Tuning an antibody Fv against coenzyme F420H(2) oxidase

The target was coenzyme F420H(2) oxidase (FprA) from Methanobrevibacter arboriphilus, and the sequence used may represent a single domain. The site covered a helix face, a neighbouring strand and several loops, one of them rich in acidic residues.

Target sequence: VTIVYDTMHYSTQKMAHEIAEGIMAEGYDVEMFFLHEDERSEIVKSILDSKAIAIGAPTINDEPYPSIGDLMYYLKGLRFERTGIKRKAVTFGSMGGKGGTPASLGKDLGEYGFDVVDTCEVYYVPDEEENKACFKLGQKLVEEAKKI

Starting Fv: VH: QVQLVQSGAEVKKPGASVKVSCKASGYTFTHYYIHWVRQAPGQGLEWMGRINPSSGSTKYAPRLQDRVTMTRDTSTSTVYMELSSLRSEDTAVYYCARVSYWGSGFDYWGQGTTVTVSS VL: DVVMTQSPLSLPVTLGQPASISCKSSQSLVYSDGNTYLNWFQQRPGQSPRRLIYKVSNRDSGVPDRFSGSGSGTDFTLKISRVEAEDVGVYYCMQGTHFPYTFGQGTRLEIK

Structure prediction before any mutation:
């Protein structure tokens, strides 16, 4: 399972960690990538080798954050629908205002050939309930991926 | 309770290689990047590179890129730093350090490993 | 690479008196997310470095409140309001905004 995230502060990172804990609790390995640190080529290679992905980003302004937008554009060009395997996906993020980035990313991933299982969005910093929801999201992602 | 425990001191001849280990405990190993920083005797700190323990992906300081290799073993929660073609100026204390959040510096450091390169 | 320049490099201080260390970067340390990734470390004789301050002014856990950080853009300062004997050591600033990460030369604080 591949987790890719971008963040303005630690909220989205915390969500990614909780999703990863849910996946690992089901006995599966996780490769985690932070878009500010990791090379896009390494991220894409991990996604191609995976049956399940989680993509997260904060909501800022009316425009996509450039780094996540670059990744999404690259994924569009790879034509995942041609593989005959419909990989499972979830999207997640934190927001300080209107939100909607996880839903928008999910819609785009669906168009790129992913089966988007669920989304998770929190205001600012995830509370205890929201942390549990992220953990369960990771478990759900694995459950859905097993059906492939 | 977060700990980074490094392997012991090494004495090497020029041209040899050294491999220093850093064993992590007290946290989920794959969640946090590990960086390596060295300090020559009486000198300041030099960033060497870092590893993403979940993927094994690495970035190295450009000046060391041709000689440094970082790896990890998730089953033992251990990272390794190998420096090849050793020179006397590589004599230093080598530290591993954890990053709590990107860019915020290093919240936990290993105890350091002294590597001495002498002819 | 971003050059981090500390001054002074040697800082003898009388016990109980204030101390101030300057750190200047060759480039702005403001990242695209609005944060400034300037950090301060203390290294006591014979020990590993210890983080004091992260993101300019945030004191790390267990760091006495006599330590404070300030600054913006390219100019940063670490202050110790009243120097104590245990403050002897070398202080480093470090930037985490630009690859590769770089440290200042260090400032050696000594008691007169």
């Amino acid at each position: 399972v591949t987790i890719v995230y971008d963040t303005m502060h630690y909220s989205t990172q915390k969500m990614a960690h909780e999703i990863a804990e849910g996946i690992m609790a089901e006995g599966y390995d996780v490769e985690m990538f932070f878009l500010h640190e990791d090379e896009r080529s390494e991220i894409v290679k991990s996604i191609l080798d995976s049956k399940a992905i989680a993509i997260g980003a904060p909501t800022i302004n009316d425009e996509p954050y450039p780094s996540i937008g670059d990744l999404m554009y690259y994924l569009k060009g790879l034509r995942f629908e041609r593989t005959g395997i419909k990989r499972k996906a979830v999207t997640f993020g934190s927001m300080g205002g209107k939100g909607g980035t996880p839903a928008s990313l999910g819609k785009d991933l669906g168009e790129y050939g992913f089966d988007v299982v669920d989304t998770c969005e929190v205001y600012y910093v995830p509370d205890e309930e929201e942390n549990k929801a992220c953990f369960k999201l990771g478990q759900k992602l694995v459950e859905e991926a097993k059906k492939i | 309770q977060v700990q980074l425990v490094q392997s012991g001191a090494e004495v090497k001849k020029p041209g040899a290689s050294v491999k220093v280990s850093c064993k992590a405990s007290g946290y989920t190993f794959t969640h946090y990047y590990i960086h390596w920083v060295r300090q020559a005797p009486g000198q300041g700190l030099e960033w060497m590179g870092r590893i993403n323990p979940s993927s094994g992906s690495t970035k190295y300081a450009p000046r060391l890129q041709d000689r440094v290799t970082m790896t990890r073993d998730t089953s033992t929660s251990t990272v390794y730093m190998e420096l090849s073609s050793l020179r006397s100026e590589d004599t230093a204390v080598y530290y591993c350090a954890r990053v709590s959040y990107w860019g915020s510096g290093f919240d936990y450091w290993g105890q350091g490993t002294t590597v001495t390169v002498s002819s | 690479d971003v050059v981090m320049t500390q001054s002074p490099l040697s800082l003898p201080v009388t016990l109980g008196q204030p101390a101030s260390i300057s750190c200047k970067s060759s480039q702005s340390l403001v990242y695209s997310d609005g944060n400034t990734y300037l950090n301060w470390f203390q290294q006591r004789p014979g020990q590993s470095p210890r983080r004091l301050i992260y993101k300019v002014s945030n004191r790390d856990s267990g760091v006495p409140d006599r330590f404070s950080g300030s600054g913006s853009g390219t100019d940063f300062t670490l202050k110790i309001s009243r120097v104590e004997a245990e403050d002897v050591g070398v202080y480093y600033c470090m930037q985490g905004t630009h690859f590769p990460y770089t440290f200042g030369q260090g400032t050696r604080l000594e008691i007169k």

All the structures here were computed, and every gain, loss or lack of change is likewise a prediction rather than a measurement. Numbering runs sequentially along each chain, with no antibody scheme applied.

The starting Fv was the first baseline, meaning the best design so far. Its heavy Thr28, His31 and Tyr32 met the target helix at His17 and Glu21, heavy CDR2 followed the target strand, and heavy Tyr33, Arg50 and Trp102 gathered around target Glu37 and Asp38.

The first mutant combined V99G, S100Y and W102Y in heavy CDR3, and the predicted loss was large. Heavy Trp102 had rested against target Phe34, His36 and Glu37 and hydrogen bonded to Glu37, whereas heavy Ser100 only grazed target Gln13 and heavy Val99 had no consistent contact. The mutant could not be placed reliably. A smaller ring or a loop loosened by glycine might have been responsible, but the replacements were not separated.

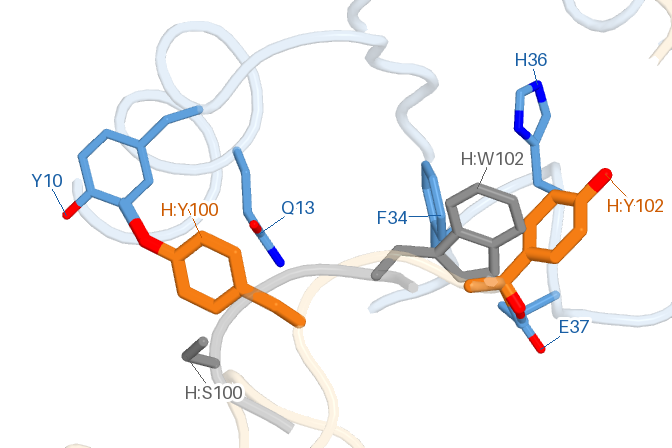
Heavy W102Y and S100Y near target Tyr10, Gln13, Phe34, His36 and Glu37, with old side chains in gray, new ones in orange and target residues in blue. Each close-up shows one of several predicted models, with close polar atoms joined by dashes; the description keeps to bonds found in a majority of the models.

Heavy V99I with light N35K left predicted binding about the same. Heavy Ile99 stayed off the target, as valine had. In light CDR1, Asn35 had hydrogen bonded to the backbone of target Met8, and lysine simply lay against that residue. Elsewhere, heavy Lys59 gained a salt bridge to target Glu39 while heavy Arg50 lost one to Glu37, so the changes may have cancelled.

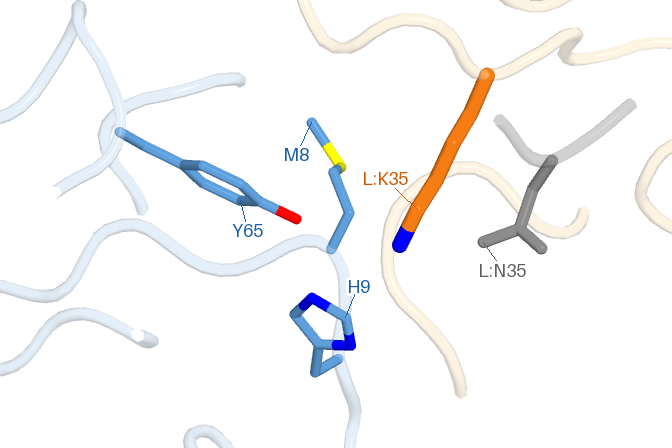
Light N35K beside target Met8, His9 and Tyr65.

Next came heavy S100G with light D33Y, K55E and R59L, and the modelled interaction was essentially unchanged. Light Asp33 had touched only target Met8, while tyrosine also reached His36, Ile60 and Pro66 and hydrogen bonded to Asp6 and Ser67. The other replacements made little or no contact. Possibly offsetting the wider reach, heavy Trp102 lost target Phe34 and light Asn35 lost its bond to Met8. The starting Fv remained the baseline.

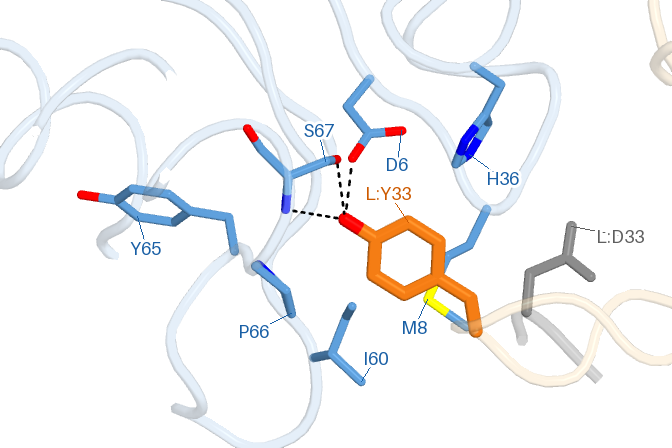
Light D33Y among target Asp6, Met8, His36, Ile60, Tyr65, Pro66 and Ser67.

Heavy S100Y together with light D33Y, F99R and Y101R gave a predicted gain. In light CDR3, Phe99 had made no lasting contact and Tyr101 had hydrogen bonded to target Glu37. Both arginines now formed salt bridges with that glutamate, a natural match for an acidic loop. Light Tyr33 traded target Met8 for Ile60, Tyr65 and Pro66, a largely nonpolar patch that plausibly suited a ring better than a carboxylate. Heavy Tyr100 bonded through its backbone to target Gln13. No single replacement could be credited, and all four entered the new baseline.

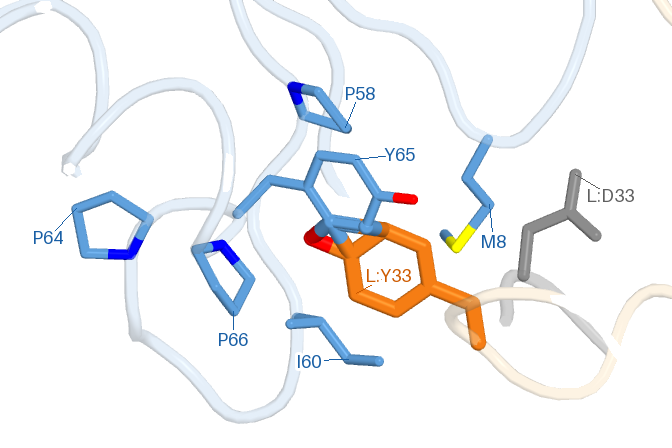
Light D33Y with target Met8, Pro58, Ile60, Pro64, Tyr65 and Pro66.

With heavy Y33H and S54W added, predicted binding was far weaker. Heavy Tyr33 had contacted target Phe34, Glu37 and Asp38, hydrogen bonding to Asp38 and the Phe34 backbone. Heavy Ser54 had sat against target Glu31 and bonded to the Met32 backbone. No dependable binding arrangement emerged for the mutant. Histidine may have fallen short of the tyrosine's partners, or tryptophan may have been too bulky beside the strand.

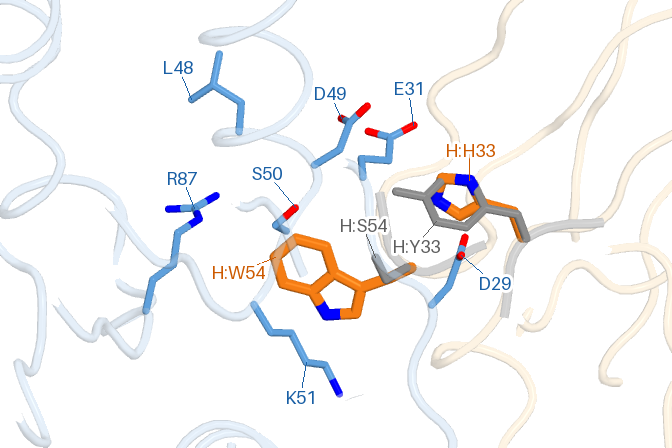
Heavy S54W and Y33H, with the old binder laid onto the new pose, near target Asp29, Glu31, Leu48, Asp49, Lys51 and Arg87.

Pairing heavy V99I with light K55E produced neither a predicted gain nor a loss. Heavy position 99 again stayed clear of the target, and in light CDR2 the glutamate gave up only the lysine's faint contact with target His9. Hydrogen bonds appeared elsewhere, including one from heavy Ser57 to target Asp38, without any evident benefit. The baseline stood.

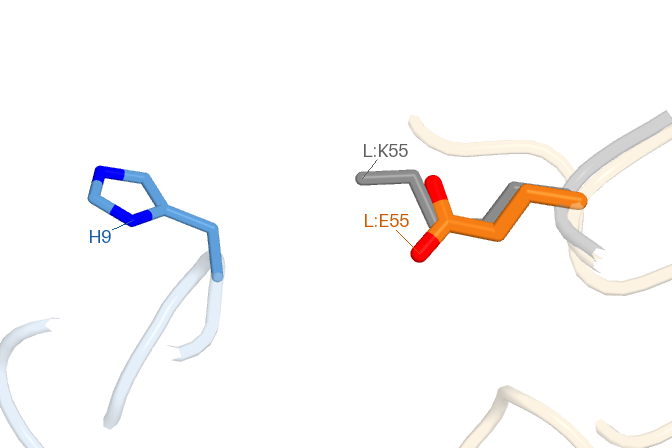
Light K55E and target His9.

A mutant carrying heavy V99L with light K55E and R59L was predicted to bind about as well as the baseline. Heavy Leu99 just reached target Glu37, light Glu55 brushed His9 and Tyr10, and light position 59 remained out of contact. Light Arg99 gained a bond to the target His36 backbone, but heavy Lys59 let go of target Glu37 and Glu39. This looked like an even trade, and the mutant was set aside.

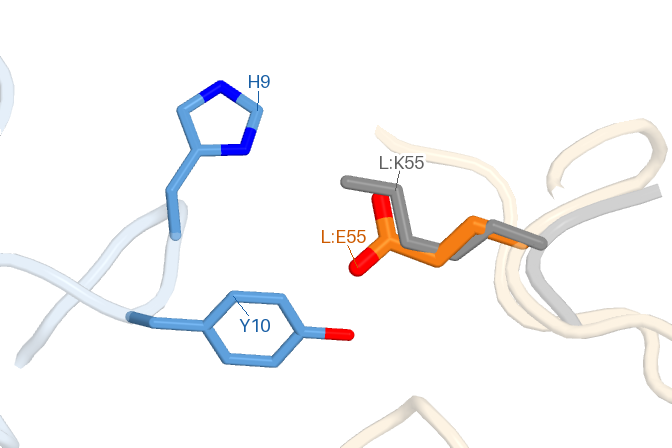
Light K55E alongside target His9 and Tyr10.

When light N35K and K55E were combined, the modelled interaction got slightly stronger. Light Lys35 lost the asparagine's bond to the target Met8 backbone and only skimmed Met8 and His9, while light Glu55 lost the marginal contact with His9. These contacts did not explain the gain, and each replacement had already appeared in a neutral mutant. Both were carried into the baseline.

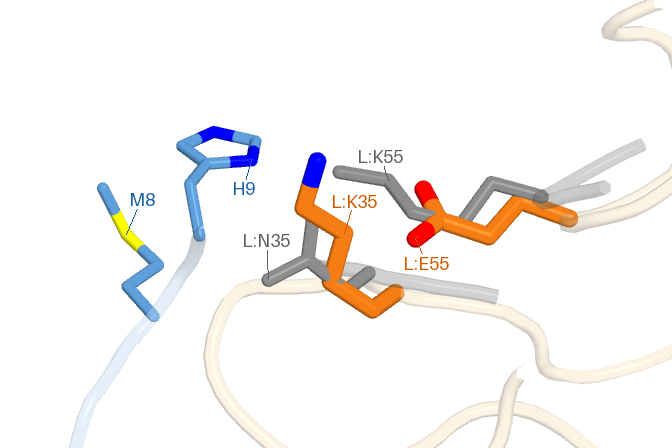
Light N35K and K55E near target Met8 and His9.

Heavy V99I with light S32T, R59L and R101Y was predicted to bind more tightly and became the baseline. Light Ser32 had been at the fringe of target His36, whereas threonine settled against Tyr65, perhaps helped by its extra methyl group. Heavy Ile99 and light Leu59 had no regular target partner. Restoring light Tyr101 removed a salt bridge to target Glu37 without recovering the original hydrogen bond. That bridge was apparently dispensable here, with heavy Arg50 and light Arg99 still holding the glutamate, but the source of the gain was not isolated.

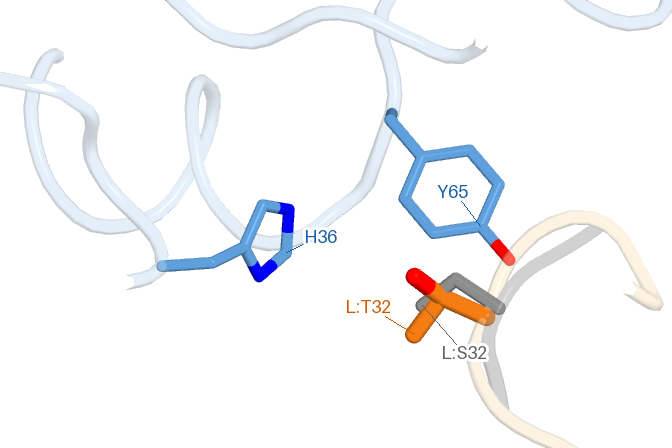
Light S32T with target His36 and Tyr65.

Heavy G103D plus light T32S brought a predicted loss. Heavy Gly103 had been out of contact, while aspartate touched target His9 and Tyr10 and bonded to the Tyr10 backbone. However, heavy Tyr100 lost target Tyr10 and Gln13, heavy Tyr101 lost its packing against Thr7, and light Ser32 left Tyr65. Adding a side chain at the glycine may have disturbed heavy CDR3 more than the new contacts could repay.

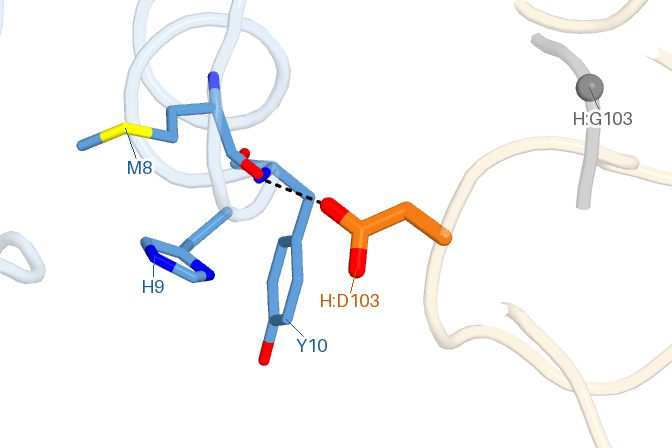
Heavy G103D near target Met8, His9 and Tyr10, with the old binder laid onto the new pose.

For heavy Y32W with light T32S, predicted binding was slightly weaker. Tryptophan leaned on target His17 just as tyrosine had, so the larger ring found no new partner. Light Ser32 kept only a glancing contact with target Tyr65. Either replacement could have accounted for the small difference, and neither was kept.

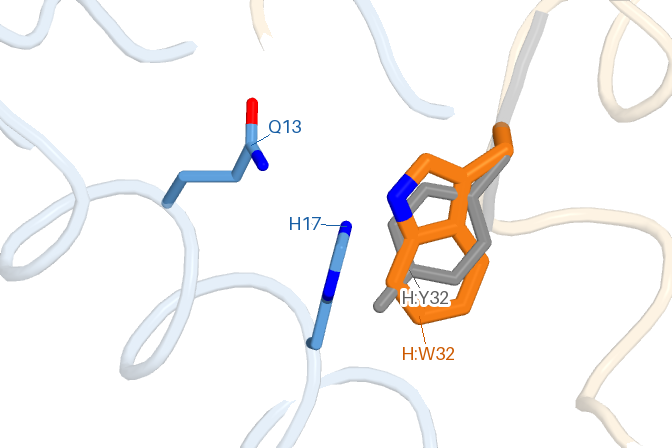
Heavy Y32W beside target Gln13 and His17.

Heavy I99L with light T32S made no appreciable difference to predicted binding. Neither residue at heavy position 99 engaged the target. Light Ser32 exchanged target Tyr65 for a faint touch on His36, and light Tyr33 also picked up His36. This suggested that the threonine's contact was not essential, although the baseline retained it.

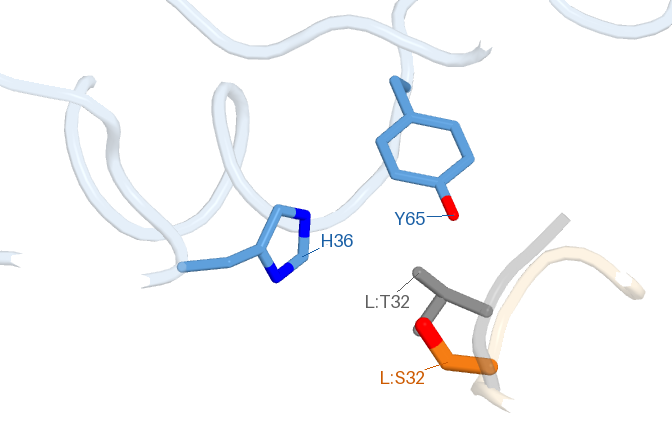
Light T32S near target His36 and Tyr65.

With heavy R63Q and S104R and light T32S, the modelled interaction got weaker. Heavy position 63, in the framework, was off the target before and after. Heavy Arg104 only just reached target Tyr10, where serine had made no contact, and light Ser32 lost Tyr65. Despite new hydrogen bonds elsewhere, heavy His31 lost packing against target Glu21 and Met32, and heavy Tyr100 lost Tyr10. Since T32S had been tolerated in the previous mutant, the heavy replacements were the likelier cause.

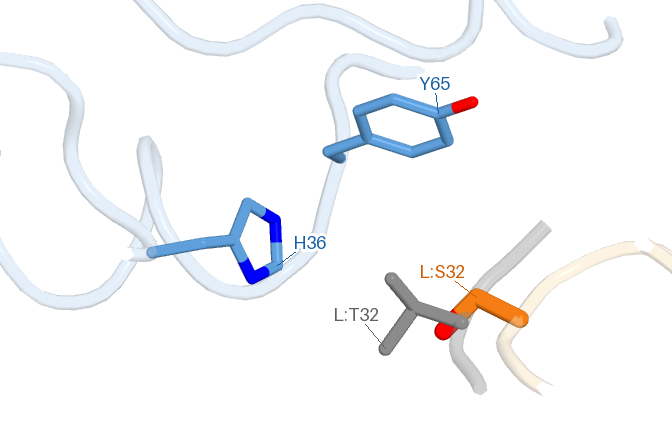
Target His36 and Tyr65 with the light T32S replacement.

Heavy H31Q and S55L together led to a large predicted loss. Heavy His31 had spanned helix and strand, touching target His17, Glu21 and Met32 and hydrogen bonding to the first two. Heavy Ser55 had fitted against target Glu31 and Phe33. The mutant's position on the target was too uncertain to interpret, though losing the histidine ring or crowding the strand with leucine would each be a reasonable explanation.

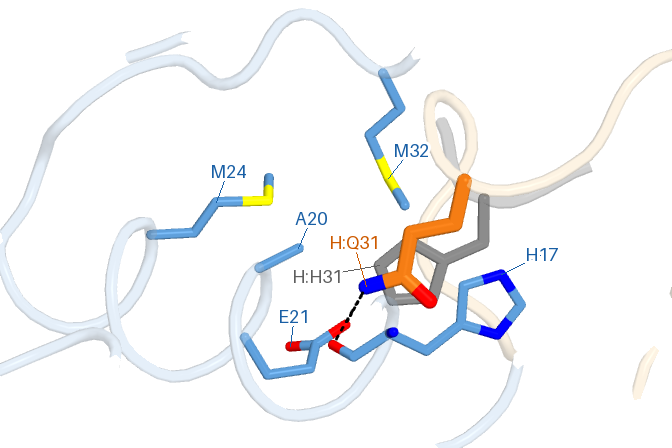
Heavy H31Q with target His17, Ala20, Glu21, Met24 and Met32.

The best design overall carried heavy V99I and S100Y with light S32T, D33Y, N35K, K55E, R59L and F99R. It was predicted to bind far more tightly than the starting Fv, with moderate confidence in the modelled interface.

Final Fv: VH: QVQLVQSGAEVKKPGASVKVSCKASGYTFTHYYIHWVRQAPGQGLEWMGRINPSSGSTKYAPRLQDRVTMTRDTSTSTVYMELSSLRSEDTAVYYCARIYYWGSGFDYWGQGTTVTVSS VL: DVVMTQSPLSLPVTLGQPASISCKSSQSLVYTYGKTYLNWFQQRPGQSPRRLIYEVSNLDSGVPDRFSGSGSGTDFTLKISRVEAEDVGVYYCMQGTHRPYTFGQGTRLEIK

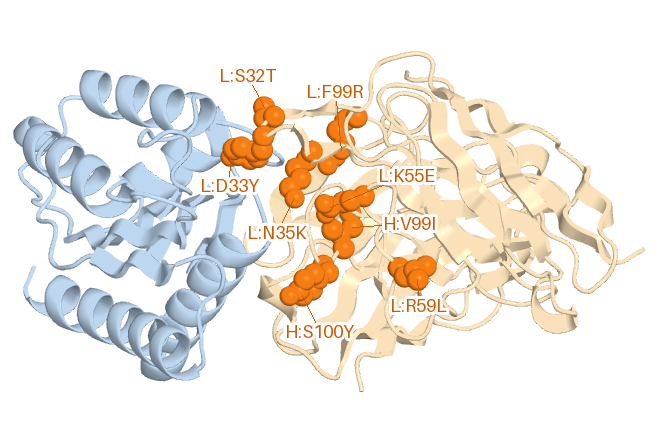
The whole final complex, with the target in pale blue, the binder in pale orange and side chains that differ from the start as orange spheres.

For this target, the predictions favored surrounding the acidic Glu37 to Glu39 loop with positive charges from heavy Arg50, heavy Lys59 and light Arg99, supported by the hydrogen-bonding aromatics heavy Tyr33 and Trp102. They also favored keeping heavy His31 on the helix and small polar residues at heavy 52, 54 and 55 along the strand. Tyrosines at heavy 100 and 101 covered the region around target Tyr10, and light Tyr33 covered Met8, Ile60 and Tyr65. Heavy position 99 tolerated valine, isoleucine or leucine, and light 101 did not need a charge.

The predictions disfavored mutants that replaced heavy His31, Tyr33 or Trp102, put bulk at heavy 54 or 55, placed glycine at heavy 99, or added charged side chains at heavy 103 or 104. Each of those replacements came with others, so these cautions rest on combinations.